The target is a YceI family protein.

Target sequence: MRFTSNVKVTGMKASKGQMENGTSFDSTKAYTETPLDDSKGTAKGFAVAEFTLGTSAEFDKYKHLPFPFEAAADLELVTNGKTQKTVMHSLKPVEMSRPAKAG

Starting binder sequence: SLNPYNMRNRRDRQPILLFFVQQGISYDEAGDLDGFIRFLEDPARRYPSVARYARSAARVARRERSFLATLEELIRLFSQ

All structures and outcomes here are computed predictions, with no experiment behind them.

Q: Binder Leu18, in helix 1, rests against target Phe3 and Leu75 and makes a backbone hydrogen bond to target Ser5. Binder Tyr27 hydrogen-bonds to target Asp37, and binder Ile75 touches target Met1, Phe3 and Leu77. What do Leu18→Met, Tyr27→Ile and Ile75→Val do?

A: The predicted effect is strongly negative, and the starting design stays. No reliable complex emerges. Isoleucine cannot make tyrosine's hydrogen bond and valine offers less nonpolar surface, but no single mutation can be blamed.

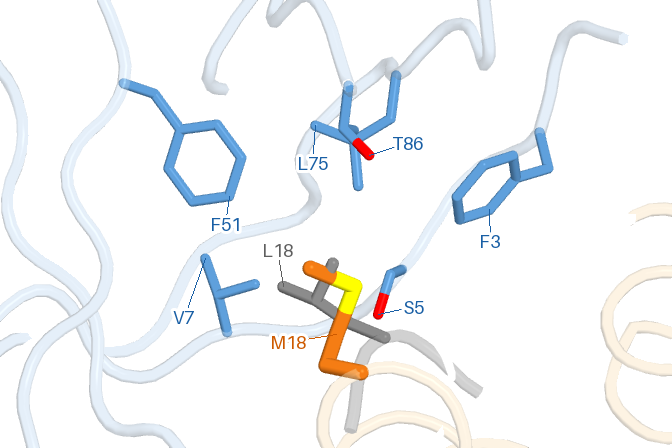
Leu18→Met near target Phe3, Ser5 and Leu75, with the old side chain gray, the new one orange and target residues blue. In every panel, a dashed line is a polar contact in that particular model; the text goes by what most predictions agree on, which may be fewer bonds.

Q: Binder Leu68 grazes target Leu77, Thr79 and Gln84 from helix 4, where Glu72 lies against target Met1. How do Leu68→Arg and Glu72→Ile fare together with Leu18→Asp?

A: They are predicted to be severely damaging and are dropped. The binder has no dependable placement, plausibly because burying a charge beside target Phe3 and Leu75 is costly.

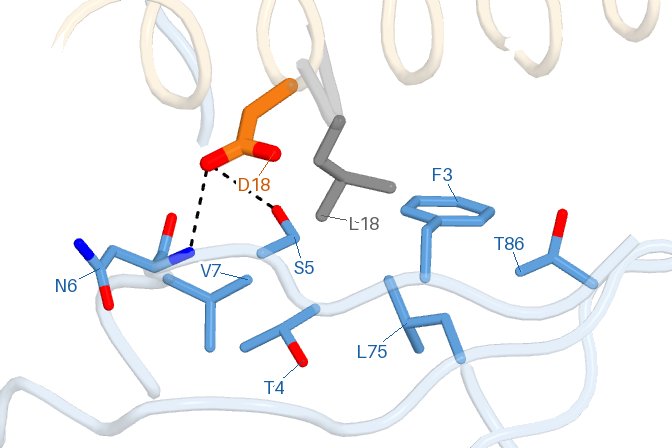
Leu18→Asp with target Phe3, Ser5 and Leu75.

Q: Binder Val21, in helix 1, also sits against target Phe3. What happens with Val21→Arg alone?

A: This mutation has a large negative predicted effect and is not kept. The binding arrangement becomes uncertain. A long, charged side chain probably fits poorly where a compact, nonpolar one meets an aromatic ring.

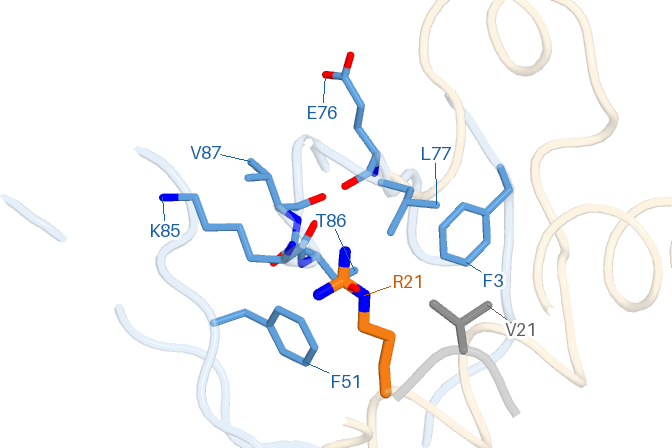
Val21→Arg overlaid on the earlier design's pose, near target Phe3, Phe51 and Leu77.

Q: Binder Asp28, farther along helix 1, only brushes target Gln84. What comes of Asp28→Asn paired with Leu18→Thr?

A: The pair is predicted to be highly damaging, so the starting design remains. No convincing complex forms. Threonine is shorter and more polar than leucine and may cover target Phe3 and Leu75 poorly, though its effect is not isolated.

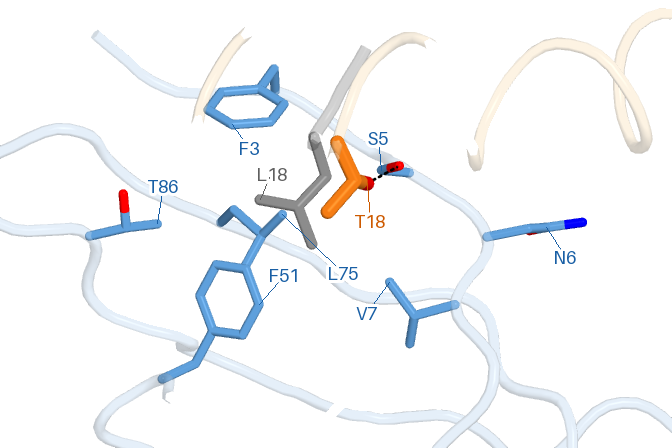
Leu18→Thr beside target Phe3, Phe51 and Leu75.

Q: In helix 2, binder Arg45 makes slight contact with target Ser39. How does Arg45→Lys compare?

A: It is predicted to be tolerated, with essentially no change, and is not adopted. The lysine has no lasting target contact, while binder Leu71 picks up target Gln84. Exchanging positive residues at the rim probably disturbs little.

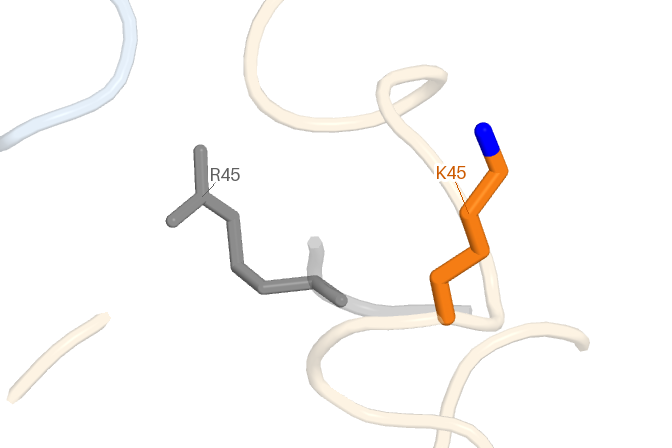
Arg45→Lys with the old binder overlaid on the new pose and no target residue close enough to draw.

Q: In helix 1, binder Gln23 skims target Pro35 and Asp37, and binder Ile25 leans on target Gln84 and Lys85. What follows from Gln23→Arg and Ile25→Asn?

A: The predicted effect is negative, and both are set aside. There is no trustworthy pose to inspect. Even polar target residues have nonpolar stretches, which isoleucine may cover better than asparagine, but the arginine could also contribute.

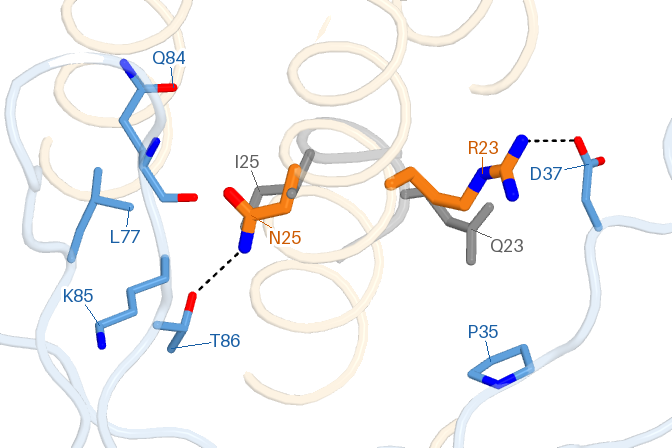
Ile25→Asn and Gln23→Arg with target Pro35, Asp37, Gln84 and Lys85.

Q: Binder Pro15, early in helix 1, touches target Asn6, and binder Leu71, in helix 4, touches target Leu77. What about Pro15→Ala, Ile25→Val and Leu71→Met?

A: The predicted effect is neutral, leaving the starting design in place. Ala15 only grazes target Ser5 and Asn6, Val25 keeps target Gln84, and Met71 keeps target Leu77. Binder Asp28 gains a hydrogen bond to target Gln84, while binder Gln22 loses its bond to target Thr86 and binder Ile75 leaves target Leu77. Gains and losses may roughly cancel.

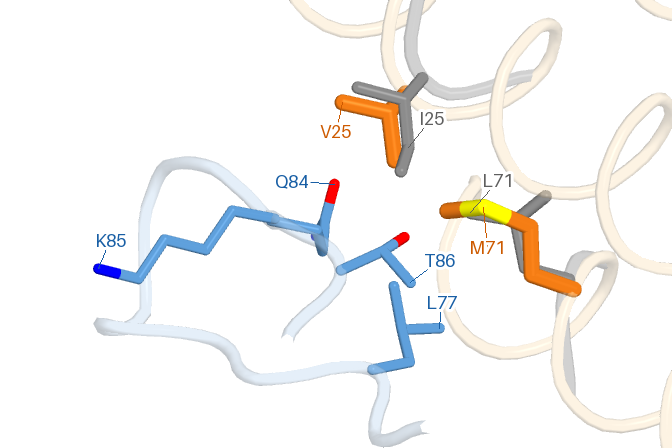
Ile25→Val and Leu71→Met near target Leu77, Gln84 and Lys85.

Q: Binder Leu18, Arg45 and Glu72 face target Phe3, Ser39 and Met1, respectively. How does a design with Leu18→Asn, Arg45→Asn and Glu72→Met do?

A: These mutations are predicted to be very damaging and are discarded. The binder finds no well-defined position. A polar amide against the target's nonpolar patch is a likely cause, though the other mutations may share the blame.

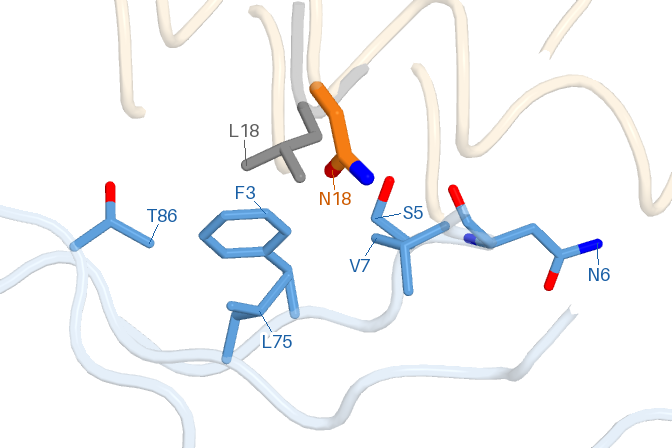
Leu18→Asn overlaid on the earlier design's pose, near target Phe3, Ser5 and Leu75.

Q: Binder Gln14, in the loop before helix 1, touches target Ser5 and Asn6 and makes a backbone hydrogen bond to that serine. What does Gln14→Ser do?

A: The predicted effect is strongly positive, making this the best design so far and the base for further mutations. Ser14 keeps both interactions with target Ser5 and hydrogen-bonds to the backbone of target Asn6. Binder Asp12 also bonds to target Asn6, and binder Pro4 reaches target Val7 and Lys8. The smaller side chain probably lets the loop settle along the target strand.

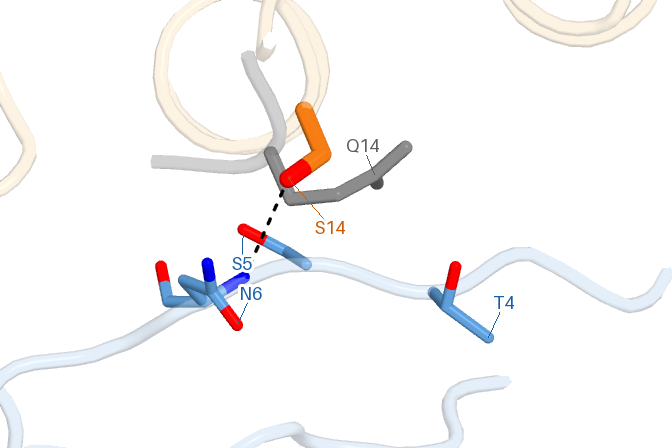
Gln14→Ser alongside target Thr4, Ser5 and Asn6.

Q: Binder Asp28 now lightly touches target Lys82, Thr83 and Gln84, while binder Leu71 still meets target Leu77. What results from Asp28→Glu and Leu71→Asn?

A: The pair is predicted to be advantageous, and both join Ser14. Glu28 lies against target Thr83 and Gln84, hydrogen-bonding to the latter's backbone and side chain, and Asn71 bonds to the same glutamine. Binder Leu18 regains its backbone bond to target Ser5, although binder Asp12 and Ser14 lose their bonds to target Asn6. Glutamate's extra reach and asparagine's amide seem to suit this polar site together.

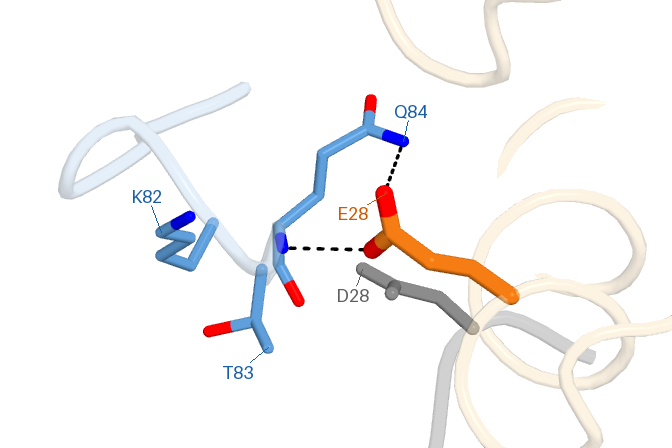
Asp28→Glu with target Lys82, Thr83 and Gln84.

Q: With binder Val21 against target Phe3 and binder Glu28 bonded to target Gln84, what is the effect of Val21→Ile and Glu28→Ser?

A: It is predicted to be negative, and neither is kept. Ile21 still contacts target Phe3, and binder Ser14 gains a bond to target Asn6, but Ser28 hardly reaches target Gln84. Losing glutamate's hydrogen bonds is the likelier cause, though isoleucine's bulk may matter.

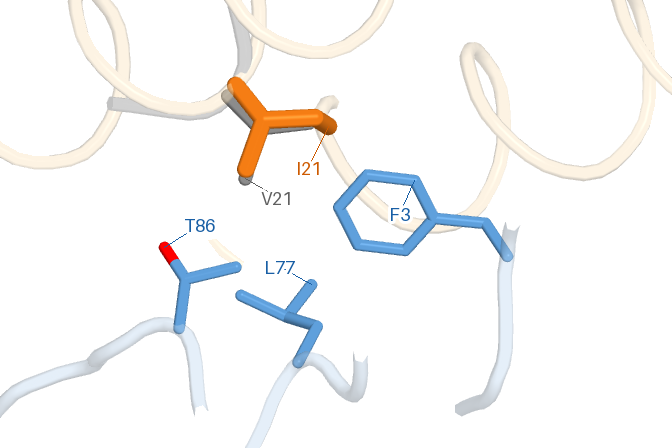
Val21→Ile near target Phe3, Leu77 and Thr86.

Q: Binder Pro15 touches target Asn6, binder Pro43 in helix 2 has no stable partner, and binder Leu68 rests on target Thr79 and Gln84. How do Pro15→Ile, Pro43→Lys and Leu68→Arg fare?

A: Together they are predicted to be damaging, so the best design so far stands. Ile15 and Arg68 retain the old contacts, and Arg68 adds a hydrogen bond to target Thr79. Binder Lys43 and Arg11 form salt bridges with target Asp38 and Glu70, respectively. However, hydrogen bonds vanish between binder Tyr5 and the target Glu33 backbone, and between binder Leu18 and target Ser5. Replacing the rigid Pro15 may unsettle the neighboring loop.

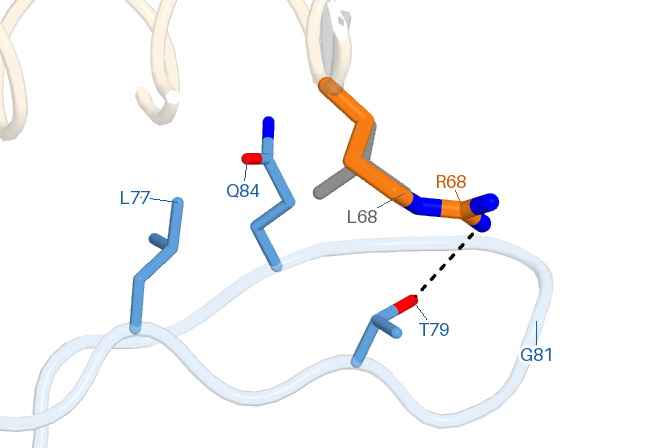
Leu68→Arg beside target Leu77, Thr79 and Gln84.

Q: Binder Ser14, Pro15 and Glu28 engage target Ser5, Asn6 and Gln84, respectively. What happens with Ser14→Gln, Pro15→Ile and Glu28→Asp?

A: A strongly negative predicted effect rules this design out. Each new residue keeps that partner, but the binder shifts. Asp28 lacks glutamate's bond to the target backbone, binder Val21 leaves target Phe3, and binder Tyr5 and Leu18 again lose their hydrogen bonds. Undoing Ser14, which is favorable in isolation, probably contributes, as may the shorter reach of Asp28.

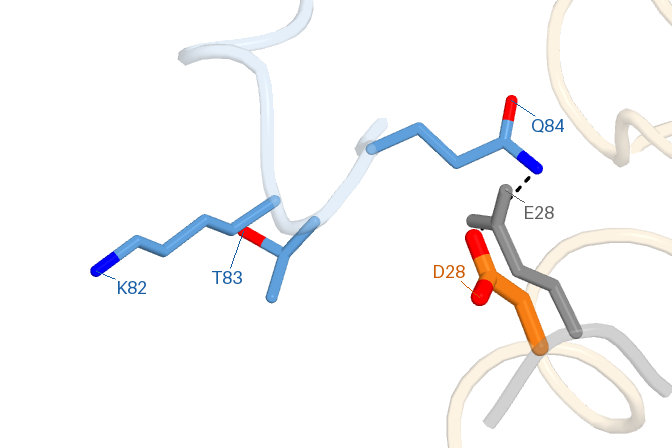
Glu28→Asp with target Lys82, Thr83 and Gln84.

Q: Binder Asn3, in the opening loop, brushes target Phe46, and binder Leu18 now nestles among target Phe3, Phe51 and Leu75. What do Asn3→Asp and Leu18→Gly bring?

A: They are predicted to be severely damaging and are left behind. Asp3 has no persistent contact, and Gly18 keeps only the backbone bond to target Ser5. Minor gains elsewhere apparently cannot replace the missing nonpolar side chain, and glycine may also weaken the helix.

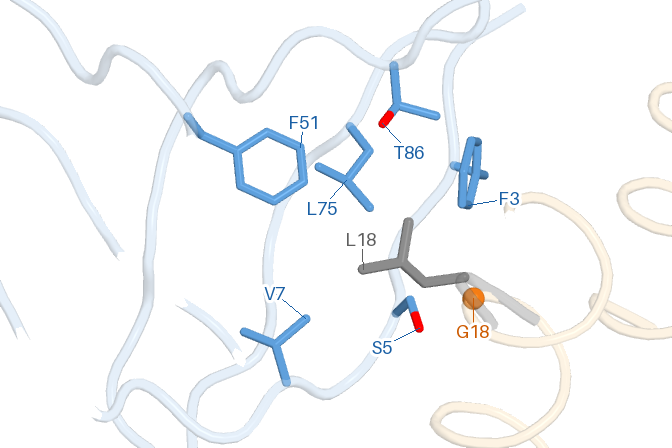
Leu18→Gly among target Phe3, Phe51 and Leu75.

Q: Binder loop residue Asp12 grazes target Thr4, and binder Asn71 bonds to target Gln84. What if Asp12→Glu and Asn71→Glu accompany Leu18→His?

A: The predicted effect is large and negative, and none is retained. The complex cannot be placed with confidence. Histidine's polar ring may fit leucine's nonpolar site poorly, but the three effects cannot be separated.

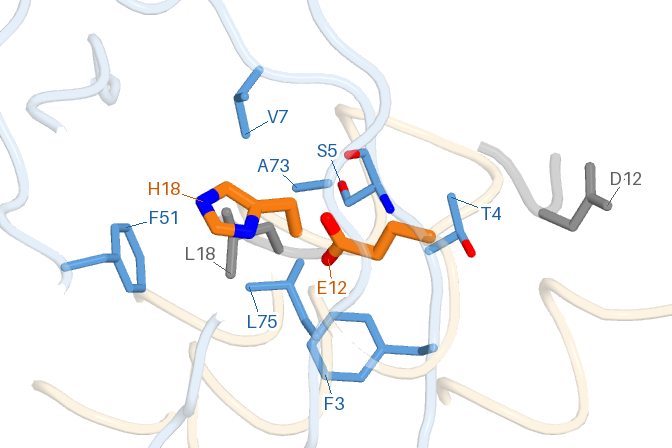
Leu18→His and Asp12→Glu overlaid on the earlier design's pose, near target Phe3, Thr4, Phe51 and Leu75.

Q: Binder Phe39, in helix 2, lies against target Asp37, binder Pro43 remains unpartnered, and binder Leu68 touches target Thr79 and Gln84. What comes of Phe39→Tyr, Pro43→Lys and Leu68→Arg?

A: This combination is predicted to be advantageous and gives the best design so far. Tyr39 meets target Ser39, Lys43 forms a salt bridge with target Asp38, and Arg68 rests on target Gln84. Binder Pro4 gains target Pro35 and Phe46, while binder Pro15 trades its contact with target Asn6 for a backbone bond to target Ser5. A hydroxyl and a positive charge plausibly suit the target's acidic loop. Lys43 and Arg68 also appear in an unfavorable design, so the difference may lie in adding Tyr39, keeping Pro15, or both.

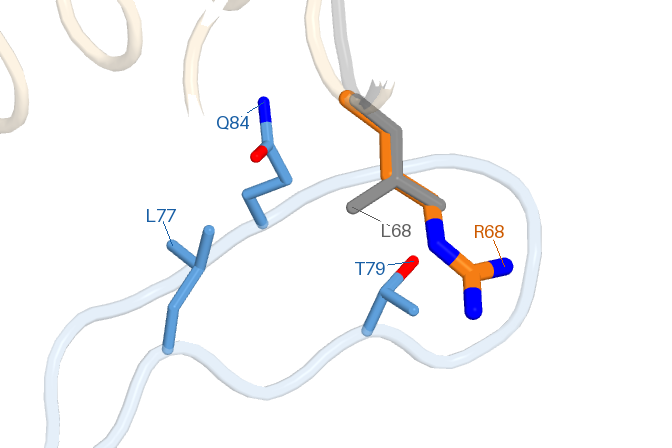
Leu68→Arg with target Leu77, Thr79 and Gln84.

Q: Binder loop residue Pro4 touches target Pro35 and Phe46, and binder Glu28 and Asn71 both bond to target Gln84. How do Pro4→Met, Glu28→Asp and Asn71→Met compare?

A: They are predicted to be highly damaging and are not adopted. Met4 contacts target Glu33 and Phe46. Asp28 bonds to the side chain of target Gln84 but misses its backbone, and Met71 exchanges a hydrogen bond for contact with target Leu77. The thinner polar network probably matters, and losing proline may loosen the loop.

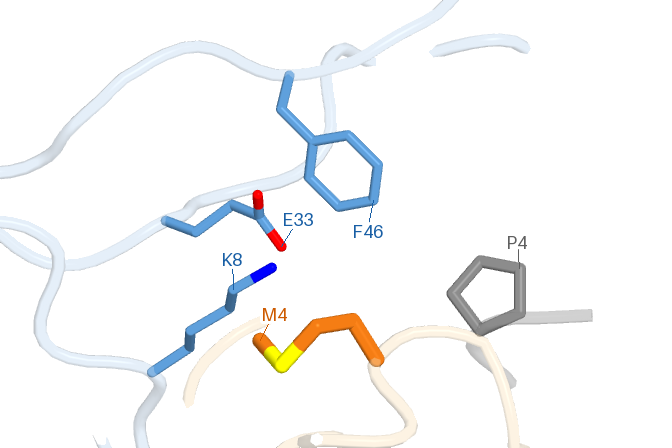
Pro4→Met with the old binder overlaid on the new pose, near target Lys8, Glu33 and Phe46.

The best design overall carries Gln14→Ser, Asp28→Glu, Phe39→Tyr, Pro43→Lys, Leu68→Arg and Leu71→Asn. Their predicted effect relative to the start is strongly positive, and the interface is modelled with confidence.

Final sequence: SLNPYNMRNRRDRSPILLFFVQQGISYEEAGDLDGFIRYLEDKARRYPSVARYARSAARVARRERSFRATNEELIRLFSQ

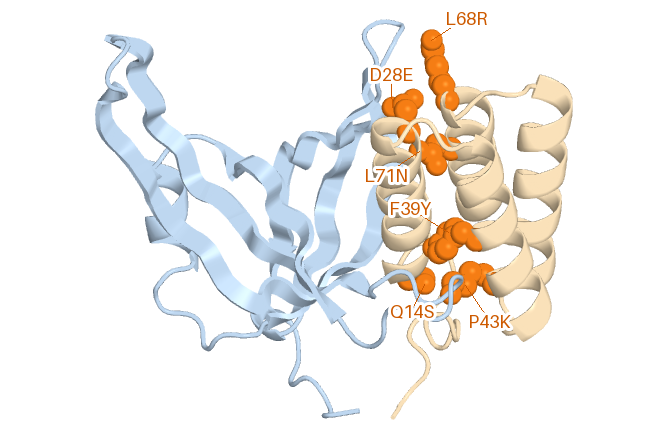
The final complex, with the target pale blue, the binder pale orange and side chains that differ from the start as orange spheres.

The predictions favor a nonpolar center, with binder Leu17, Leu18, Val21 and Ile75 gathered around target Phe3. Around it, they favor a small serine at binder position 14 beside target Ser5, and Glu28 with Asn71 to hydrogen-bond target Gln84. At the target's acidic loop, the favored design places binder Tyr27 and Tyr39 against target Asp37 and Ser39, and positive binder Lys43 and Arg46 by target Asp38.

They argue against arginine at binder position 21 and, on evidence from combined mutations only, against replacing Leu18, shortening Glu28 or putting isoleucine at position 15. New salt bridges do not guarantee a predicted gain, so additions at the rim look most promising when the center and the adjoining loop stay in place.